# An antibody Fv against an AsnC/Lrp ligand-binding domain

An arginine on a helix, flanked by valines and charged neighbours, marks this site on an AsnC/Lrp ligand-binding domain-containing transcription regulator from Chloroflexota. All structures and outcomes here come from computation, not experiment.

Target, possibly one domain of the protein: MKAHVLVKTQKMETANVVEVMRRVKGVVVADLTFGSYDAIAIVEAEDLNAPGRAIIREIRTLSGILDTITCLAVGATTPAGSR

Starting Fv: VH: EVQLQESGPSLVKPSQTLSLTCSVTGDSVTSGLWSWIRKFPGNKLEYMGYINRRGDTRYHPSLKSRISITRDTSKNQYYLQLNSVTTEDTATYYCASDTDHVWGAGTTVTVSS VL: DIVLTQSPATLSVTPGDSVSLSCRASQSILNNLHWYQQKSHESPRLLIKYATELMSGIPSRFSGSGSGTDFTLSINSVETEDFGMYFCQQIRSFPATFGGGTKLEIK

Predicted complex (target, then binder):
């Protein structure tokens, strides 16, 4: 199961928050964004029950995060690789 | 249970390229953040860089001109290349999972004529 | 780069003693600090993540405290298997950096 977690950060904290999110187990990609939200994390887990909720909860509790919105991937864009 | 094992030469001559392999078992190299870390004589640790699921890399600024981290997903391995080595690159090299917090046992590389 | 300064460089203790190891950051890293143990001929082992969160399988005699710039690893009643090197690592700002280490050795 794949989810996109949109993240709002404290001002000036976004780059640091993205680095910390990249180290969370289950976060396969984290990037800065421009728009209503400051960053995005792509989360993969076996399912969205206990394993998926644990990952999302770990993200929510990271220092520097103000708010998160979790979007389940149904037709969601797969992030492009470095190519 | 994630396990990592470094392999490569123990002796490299100055100006050559240091090439190391990390073999990963118990998880896919495409499912986390995989790094190279080295310990110099005197116990100073340096975080060299990482590769993520998509193959994106980030390198320590002091190494950026000489370092390359790559992977082979079919072998479940990732690699370190460090070009133009000097005796100051003599160290124990570790591969590590930053997401599982597991390190390999390390491999000592001596750069000497 | 964020500099981590560990003190003391060496602690010589008798089993049963309680000890505290210090790690100080050159700027605030919030709680983004990890503590590792490395015994001779072994891989480093994560003891504590995010300054205070004890990892599964690590004995409860280990604890972490602090935030911002000052961090402490405490070992309540040192056991013989605890001797070795201890490193702090910051993960707030790339590149991640490590302290110089504290050697815990038998008196």
């Amino acid at each position: 199961m794949k989810a996109h977690v949109l993240v709002k950060t404290q001002k000036m904290e976004t780059a640091n928050v993205v680095e910390v999110m990249r180290r969370v187990k289950g976060v396969v990609v984290a990037d800065l964004t421009f728009g209503s939200y400051d960053a995005i994390a792509i989360v993969e887990a076996e399912d969205l029950n206990a394993p998926g909720r644990a990952i999302i909860r770990e993200i929510r509790t990271l220092s520097g995060i103000l708010d998160t919105i979790t979007c389940l991937a149904v037709g969601a864009t797969t992030p492009a690789g470095s190519r | 249970e994630v396990q990592l094992q470094e392999s490569g030469p123990s002796l490299v001559k100055p100006s050559q390229t240091l090439s190391l392999t990390c073999s990963v078992t118990g998880d896919s190299v495409t499912s986390g953040l995989w790094s190279w870390i080295r310990k110099f004589p005197g116990n100073k640790l340096e975080y060299m860089g990482y590769i993520n699921r998509r193959g994106d890399t980030r390198y320590h600024p002091s190494l950026k001109s000489r370092i390359s981290i790559t992977r082979d997903t079919s072998k479940n391995q990732y690699y370190l290349q460090l070009n133009s080595v000097t005796t100051e690159d003599t160290a124990t090299y570790y591969c590590a999972s930053d997401t599982d917090h597991v390190w390999g046992a390390g491999t000592t590389v001596t750069v000497s004529s | 780069d964020i500099v981590l300064t560990q003190s003391p460089a060496t602690l010589s203790v008798t089993p049963g003693d309680s000890v505290s190891l210090s790690c100080r950051a050159s700027q605030s890293i919030l709680n983004n600090l990890h503590w590792y143990q490395q015994k001779s001929h072994e891989s480093p082992r994560l003891l504590i993540k995010y300054a205070t969160e004890l990892m599964s399988g690590i004995p409860s005699r280990f604890s972490g405290s602090g935030s911002g710039t000052d961090f402490t690893l405490s070992i309540n009643s040192v056991e013989t298997e605890d001797f070795g090197m201890y490193f702090c690592q910051q993960i707030r700002s790339f590149p991640a950096t490590f302290g110089g280490g504290t050697k815990l050795e038998i008196k």

H: and L: mark the binder's heavy and light chains, each numbered sequentially; unprefixed residues are the target's. The arginine is Arg23, which initially meets H:Leu33, H:Tyr47, H:Asp98, H:Thr99 and L:Ile91. Each trial modifies the current lead, the best design so far.

## L:Phe94 to Arg

What does a positive charge do here in CDR-L3? The variant scores below the starting design. L:Phe94 rests against Glu19, and although arginine might pair with that acid, the complex cannot be modelled reliably. Nearby Arg23 may repel it.

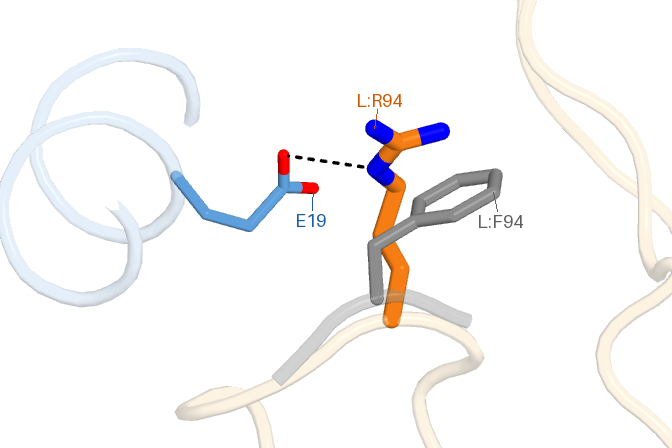
L:Phe94 to Arg beside Glu19, with the old side chain gray, the new one orange and target residues blue. Throughout, dashed lines are the polar contacts of just the one model drawn; some don't hold up in repeat predictions, and the text doesn't count them.

## H:Arg53 to Val and H:Arg58 to Glu

How does CDR-H2 fare without these arginines? The score is about unchanged. H:Val53 keeps the packing on Val28 but loses the salt bridge to Glu44. H:Glu58 makes no lasting contact, giving up a salt bridge to Glu19 but also an unfavorable approach to Arg22. H:Tyr50 loses its hydrogen bond to Glu19. Losses and relief may cancel.

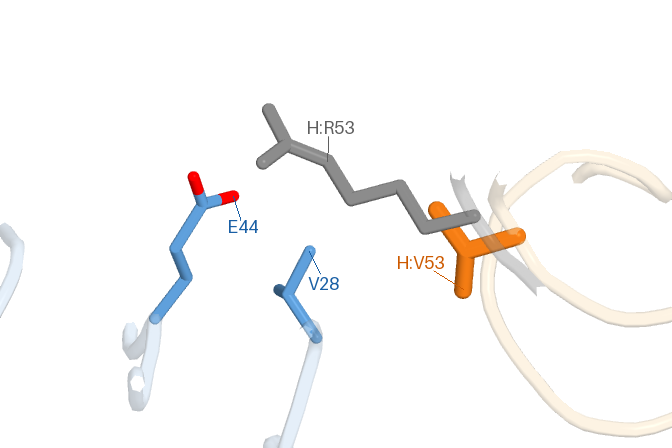
H:Arg53 to Val, with Val28 and Glu44.

## H:Arg53 to Lys

Does the kind of positive side chain matter? Lysine scores level with arginine. It still lies against Val28 and trades the Glu44 salt bridge for a hydrogen bond to the Val27 backbone, so that bridge appears replaceable.

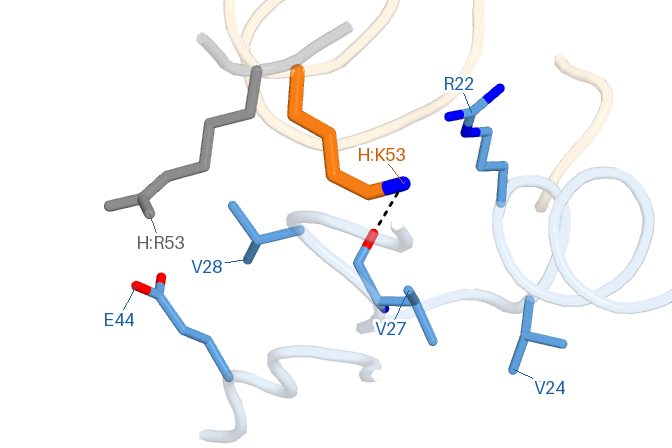
H:Arg53 to Lys, with Arg22, Val24, Val27, Val28 and Glu44.

## H:Arg53 to His and L:Arg92 to Lys

What follows from swapping an arginine in each chain? The result is a poorer predicted binder. In the current lead, H:Arg53 meets Val28 and Glu44, while L:Arg92 in CDR-L3 pairs with Glu13 and leans on Asn16. The variant's placement is uncertain, and neither swap can be singled out.

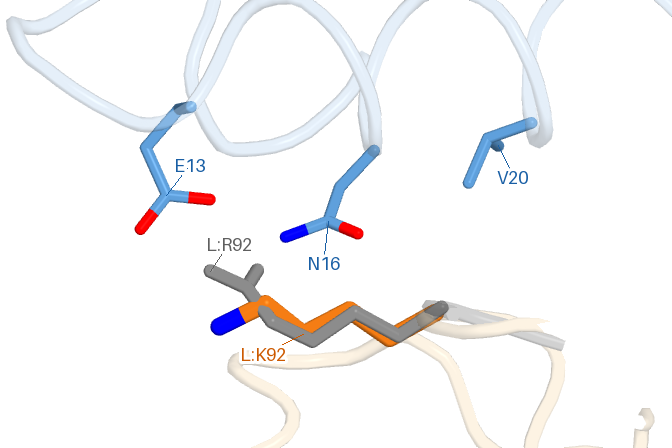
L:Arg92 to Lys, with Glu13, Asn16 and Val20.

## H:Asp98 to Glu

What does a longer acid do in CDR-H3? It leaves the score much the same. Either acid forms a salt bridge with Arg23, suggesting some tolerance for length. H:Tyr50 also settles against Glu19.

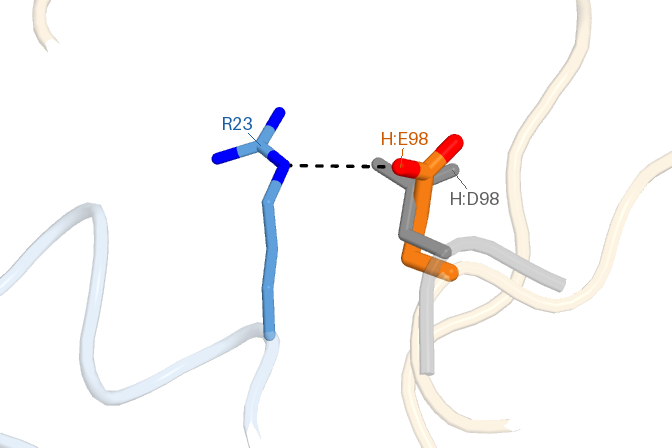
H:Asp98 to Glu, with Arg23.

## H:Arg58 to Gly and L:Leu30 to Phe

How do glycine in CDR-H2 and a ring in CDR-L1 combine? They score far below the current lead. Glycine cannot reproduce the salt bridge to Glu19, and phenylalanine is bulkier than the leucine touching Ser63. Either could matter, but no dependable model emerges.

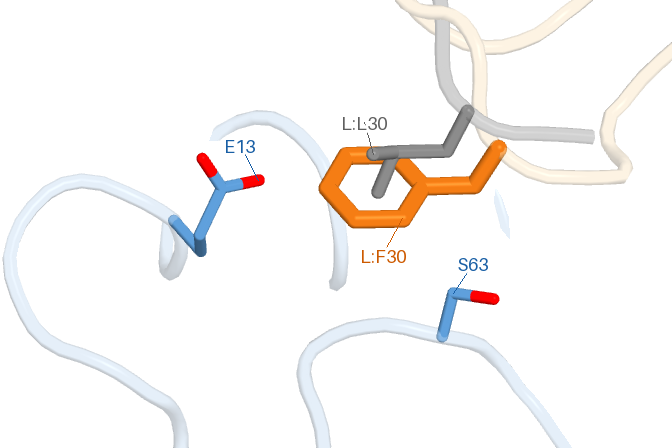
L:Leu30 to Phe, with Glu13 and Ser63.

## H:Ser31 to Thr

Does an extra methyl group register in CDR-H1? The score hardly moves. Serine grazes Lys25 and threonine grazes Val28, as expected at an interface's rim. The starting design remains the current lead.

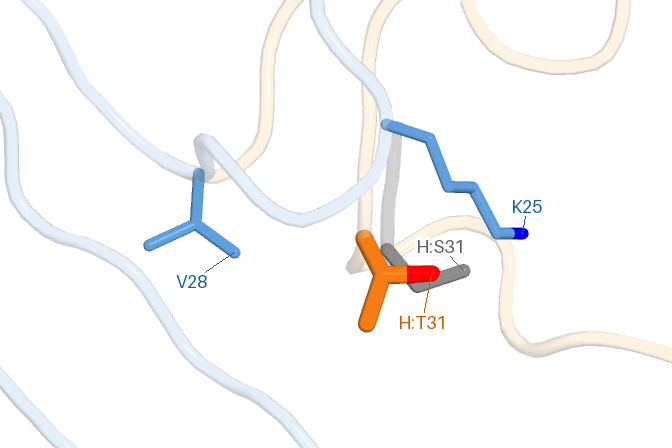
H:Ser31 to Thr, with Lys25 and Val28.

## L:Arg92 to His

How does histidine compare with arginine here? It gives a better predicted binder and becomes the current lead. The Glu13 salt bridge goes, but L:His92 adds a hydrogen bond to its packing on Asn16, and L:Asn32 now meets Val20. A compact polar ring seems to suit this helix face.

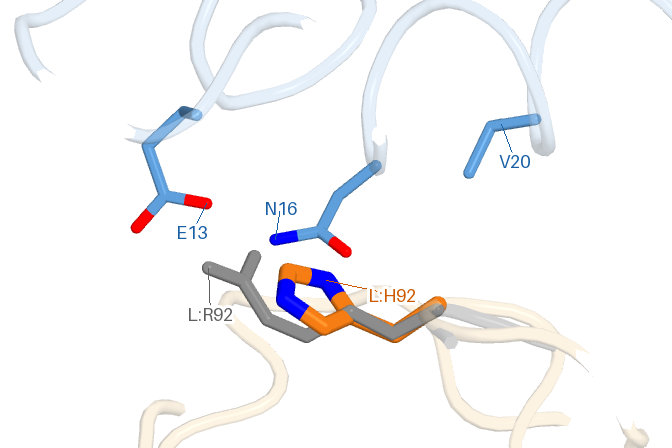
L:Arg92 to His, with Glu13, Asn16 and Val20.

## H:Asp27 to Tyr and L:Tyr50 to Arg

What happens when CDR-H1 gains a tyrosine and CDR-L2 loses one? The variant roughly ties the current lead. H:Tyr27 only brushes Lys25, where aspartate made a salt bridge. L:Arg50 keeps contact with Leu62 and replaces a hydrogen bond to Glu58 with a salt bridge. Elsewhere, H:Tyr50 hydrogen-bonds to Arg22 and H:Arg54 pairs with Asp31. These gains may offset the loss.

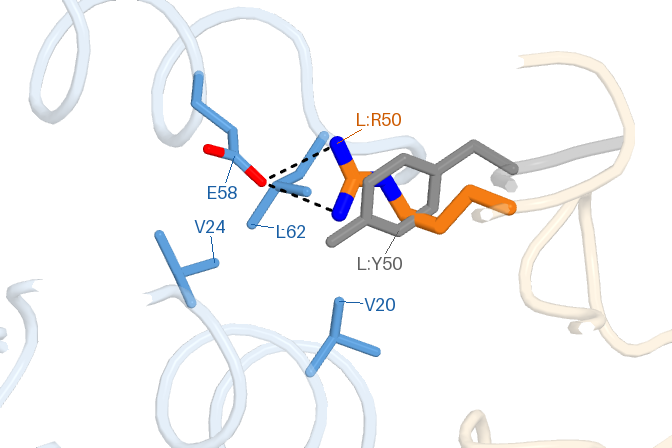
L:Tyr50 to Arg, with Val20, Val24, Glu58 and Leu62.

## H:Asp27 to Phe and H:Asp98 to Gly

What is the effect of replacing these heavy-chain acids? Predicted binding is far poorer, and the binder's position becomes uncertain. Neither replacement can make the old salt bridges, to Lys25 and Arg23 respectively. Since the previous trial tolerates losing H:Asp27, suspicion falls on H:Asp98, though that swap is never tested alone.

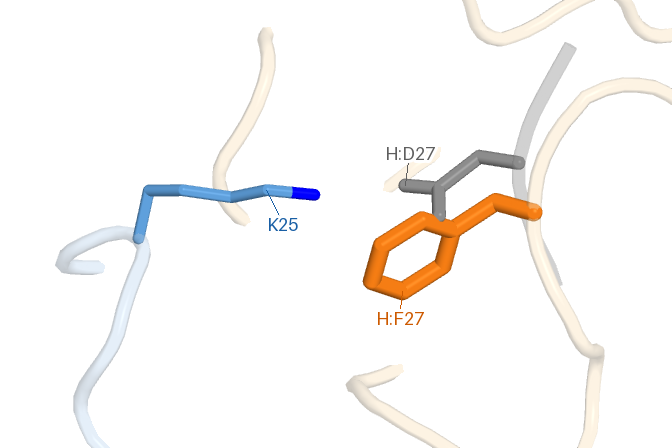
H:Asp27 to Phe near Lys25, with the variant laid onto the earlier design's pose.

## L:Leu30 to Tyr and L:Phe94 to Asp

How do these swaps in CDR-L1 and CDR-L3 fare? Together they score far below the current lead. L:Tyr30 keeps touching Ser63 and hydrogen-bonds to Glu13. L:Asp94 pairs with Arg23 but puts negative charge beside Glu19, where phenylalanine rested. H:Tyr47 loses its hydrogen bond to Arg23, and L:His92 trades its Asn16 hydrogen bond for one involving backbone. Repulsion and disruption may outweigh the new bonds.

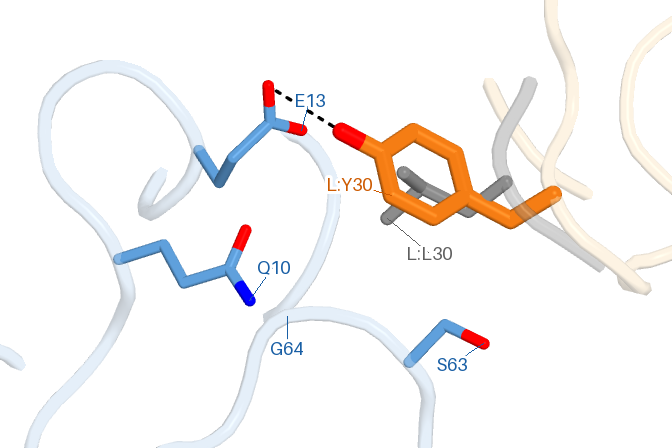
L:Leu30 to Tyr, with Gln10, Glu13, Ser63 and Gly64.

## H:Arg53 to Gln and L:Asn31 to Ser

What do smaller polar residues do in CDR-H2 and CDR-L1? The pair scores above the current lead and replaces it. H:Arg53, which by now hydrogen-bonds to the backbone of Arg22, Val24 and Val27, gives way to a glutamine that keeps the Val27 bond and Val28 packing. L:Ser31 gives up a hydrogen bond to Ser63, and L:Phe94 leaves Glu19. These losses do not explain the gain.

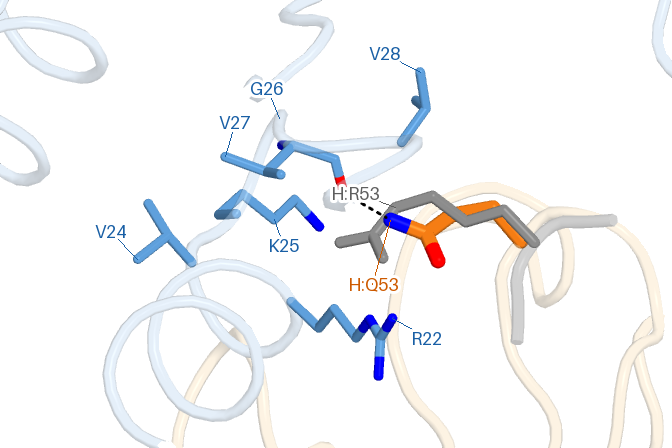
H:Arg53 to Gln, with Arg22, Val24, Lys25, Gly26, Val27 and Val28.

## H:Gln53 to Val and L:Ser31 to Tyr

And with greasier side chains at the same positions? This is a poorer predicted binder. H:Val53 touches Val28, but its side chain cannot hydrogen-bond to Val27. L:Tyr31, like serine, merely skims Ser63. L:Phe94 returns to Glu19, while L:Leu30 leaves Glu13. Valine was tolerated in an earlier pairing, so it cannot simply be blamed.

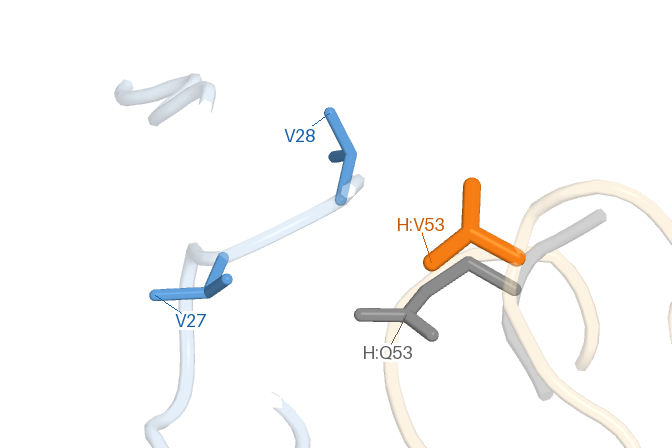
H:Gln53 to Val, with Val27 and Val28.

## H:Ser31 to Asn and H:Tyr50 to Glu

How do an amide in CDR-H1 and an acid in CDR-H2 perform? They make a better predicted binder, the new current lead. H:Asn31, like serine, only grazes Lys25. H:Glu50 turns marginal contact with Arg23 into a salt bridge, and L:Tyr50 gains packing on Val20. The bridge plausibly drives the gain, despite like charges approaching: H:Glu50 near Glu19, and H:Arg58 near Arg23.

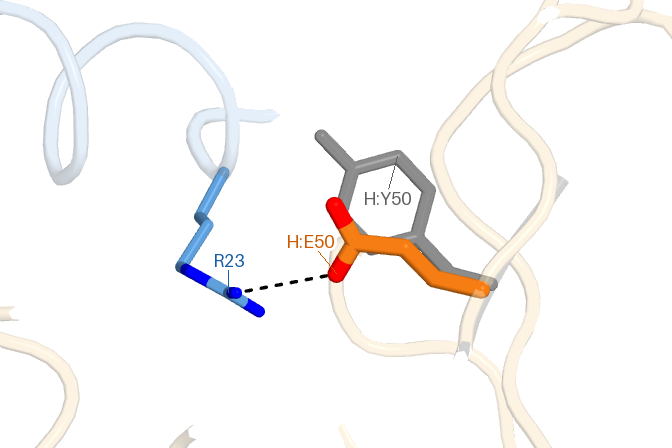
H:Tyr50 to Glu, with Arg23.

## L:Asn32 to Pro

What does proline do in CDR-L1? It scores below the current lead. Contact with Val20 persists, and L:Ser31, L:His92 and L:Ser93 gain hydrogen bonds to Ser63, Glu13 and Asn16 respectively. However, L:Ile91 leaves Val20 and H:Gln53 loses a bond to the Val28 backbone. Proline's rigid ring may shift the fit.

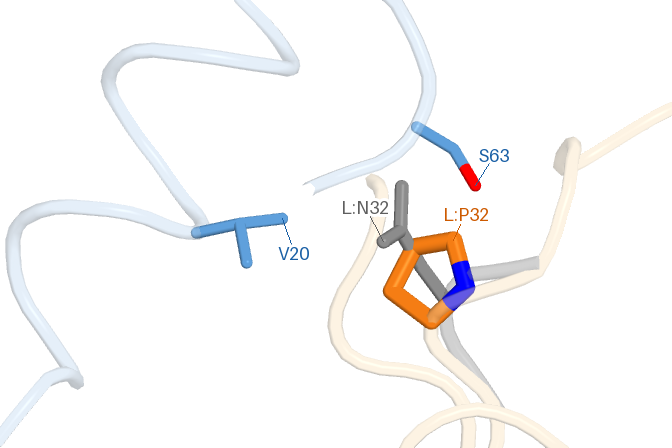
L:Asn32 to Pro, with Val20 and Ser63.

## L:Tyr50 to Asp

How does a short acid compare with this CDR-L2 ring? Predicted binding is poorer. Tyrosine lies across Val20, Glu58 and Leu62 and hydrogen-bonds to Glu58, whereas aspartate holds no stable contact. H:Gln53 also loses its Val28 backbone bond. Aspartate is probably too short, and ill-matched in charge to Glu58.

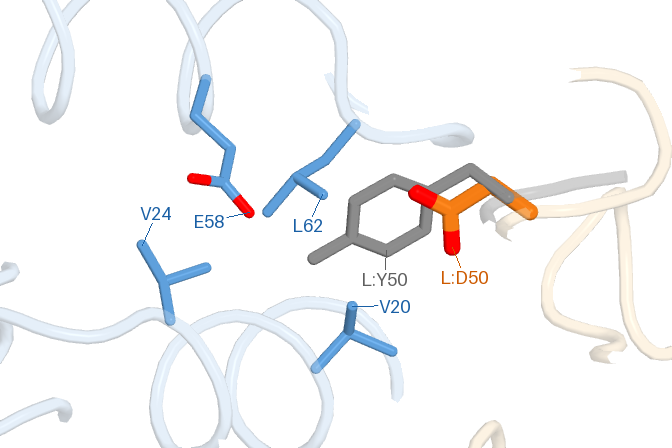
L:Tyr50 to Asp, with Val20, Val24, Glu58 and Leu62.

## H:Gln53 to Ile and L:Ile91 to Arg

What comes of these swaps in CDR-H2 and CDR-L3? The variant scores far below the current lead. H:Ile53 keeps touching Val28 but loses the bonds to the Val27 and Val28 backbone. L:Arg91 loses isoleucine's contact with Val20 and lies against the similarly charged Arg23. Both may contribute.

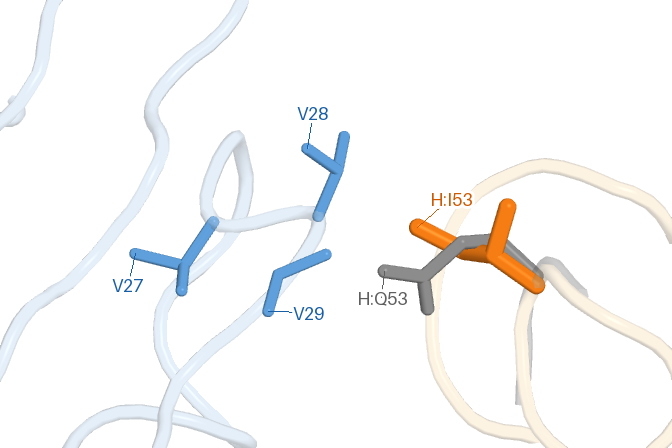
H:Gln53 to Ile, with Val27, Val28 and Val29.

## What the predictions favor

The best design carries L:Arg92 to His, H:Arg53 to Gln, L:Asn31 to Ser, H:Ser31 to Asn and H:Tyr50 to Glu. It scores far above the start, with a confidently modelled interface.

Final Fv: VH: EVQLQESGPSLVKPSQTLSLTCSVTGDSVTNGLWSWIRKFPGNKLEYMGEINQRGDTRYHPSLKSRISITRDTSKNQYYLQLNSVTTEDTATYYCASDTDHVWGAGTTVTVSS VL: DIVLTQSPATLSVTPGDSVSLSCRASQSILSNLHWYQQKSHESPRLLIKYATELMSGIPSRFSGSGSGTDFTLSINSVETEDFGMYFCQQIHSFPATFGGGTKLEIK

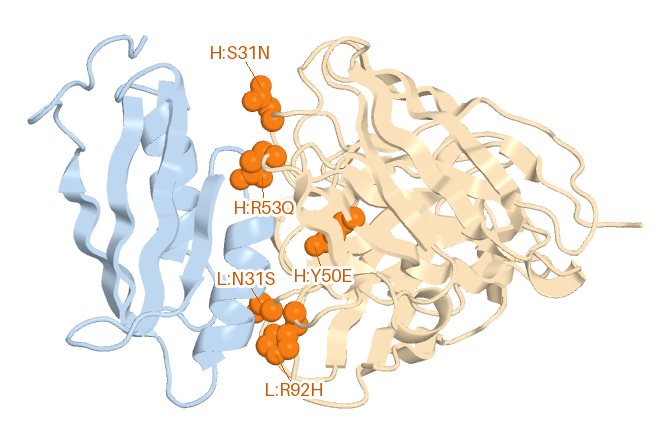
The final complex, with the target pale blue, the binder pale orange and side chains that differ from the start as orange spheres.

The predictions favor acids around Arg23, here H:Glu50 and H:Asp98, supported by a hydrogen bond from H:Tyr47 and packing from H:Leu33, H:Thr99 and L:Ile91. H:Asp27 and H:Asp100 pair with Lys25, while H:Arg58 and L:Lys49 answer Glu19 and Glu58.

Beyond charge, they favor nonpolar L:Ile91 against Val20, a long side chain such as L:Tyr50 reaching Glu58 and Leu62, histidine at L:92 against Asn16, and a polar H:Gln53 bonding to the Val27 and Val28 backbone.

They disfavor arginine at L:94, proline at L:32 and aspartate at L:50. Paired swaps also caution, less certainly, against aspartate at L:94, arginine at L:91, aromatic rings at L:30, and glycine at H:58 or H:98.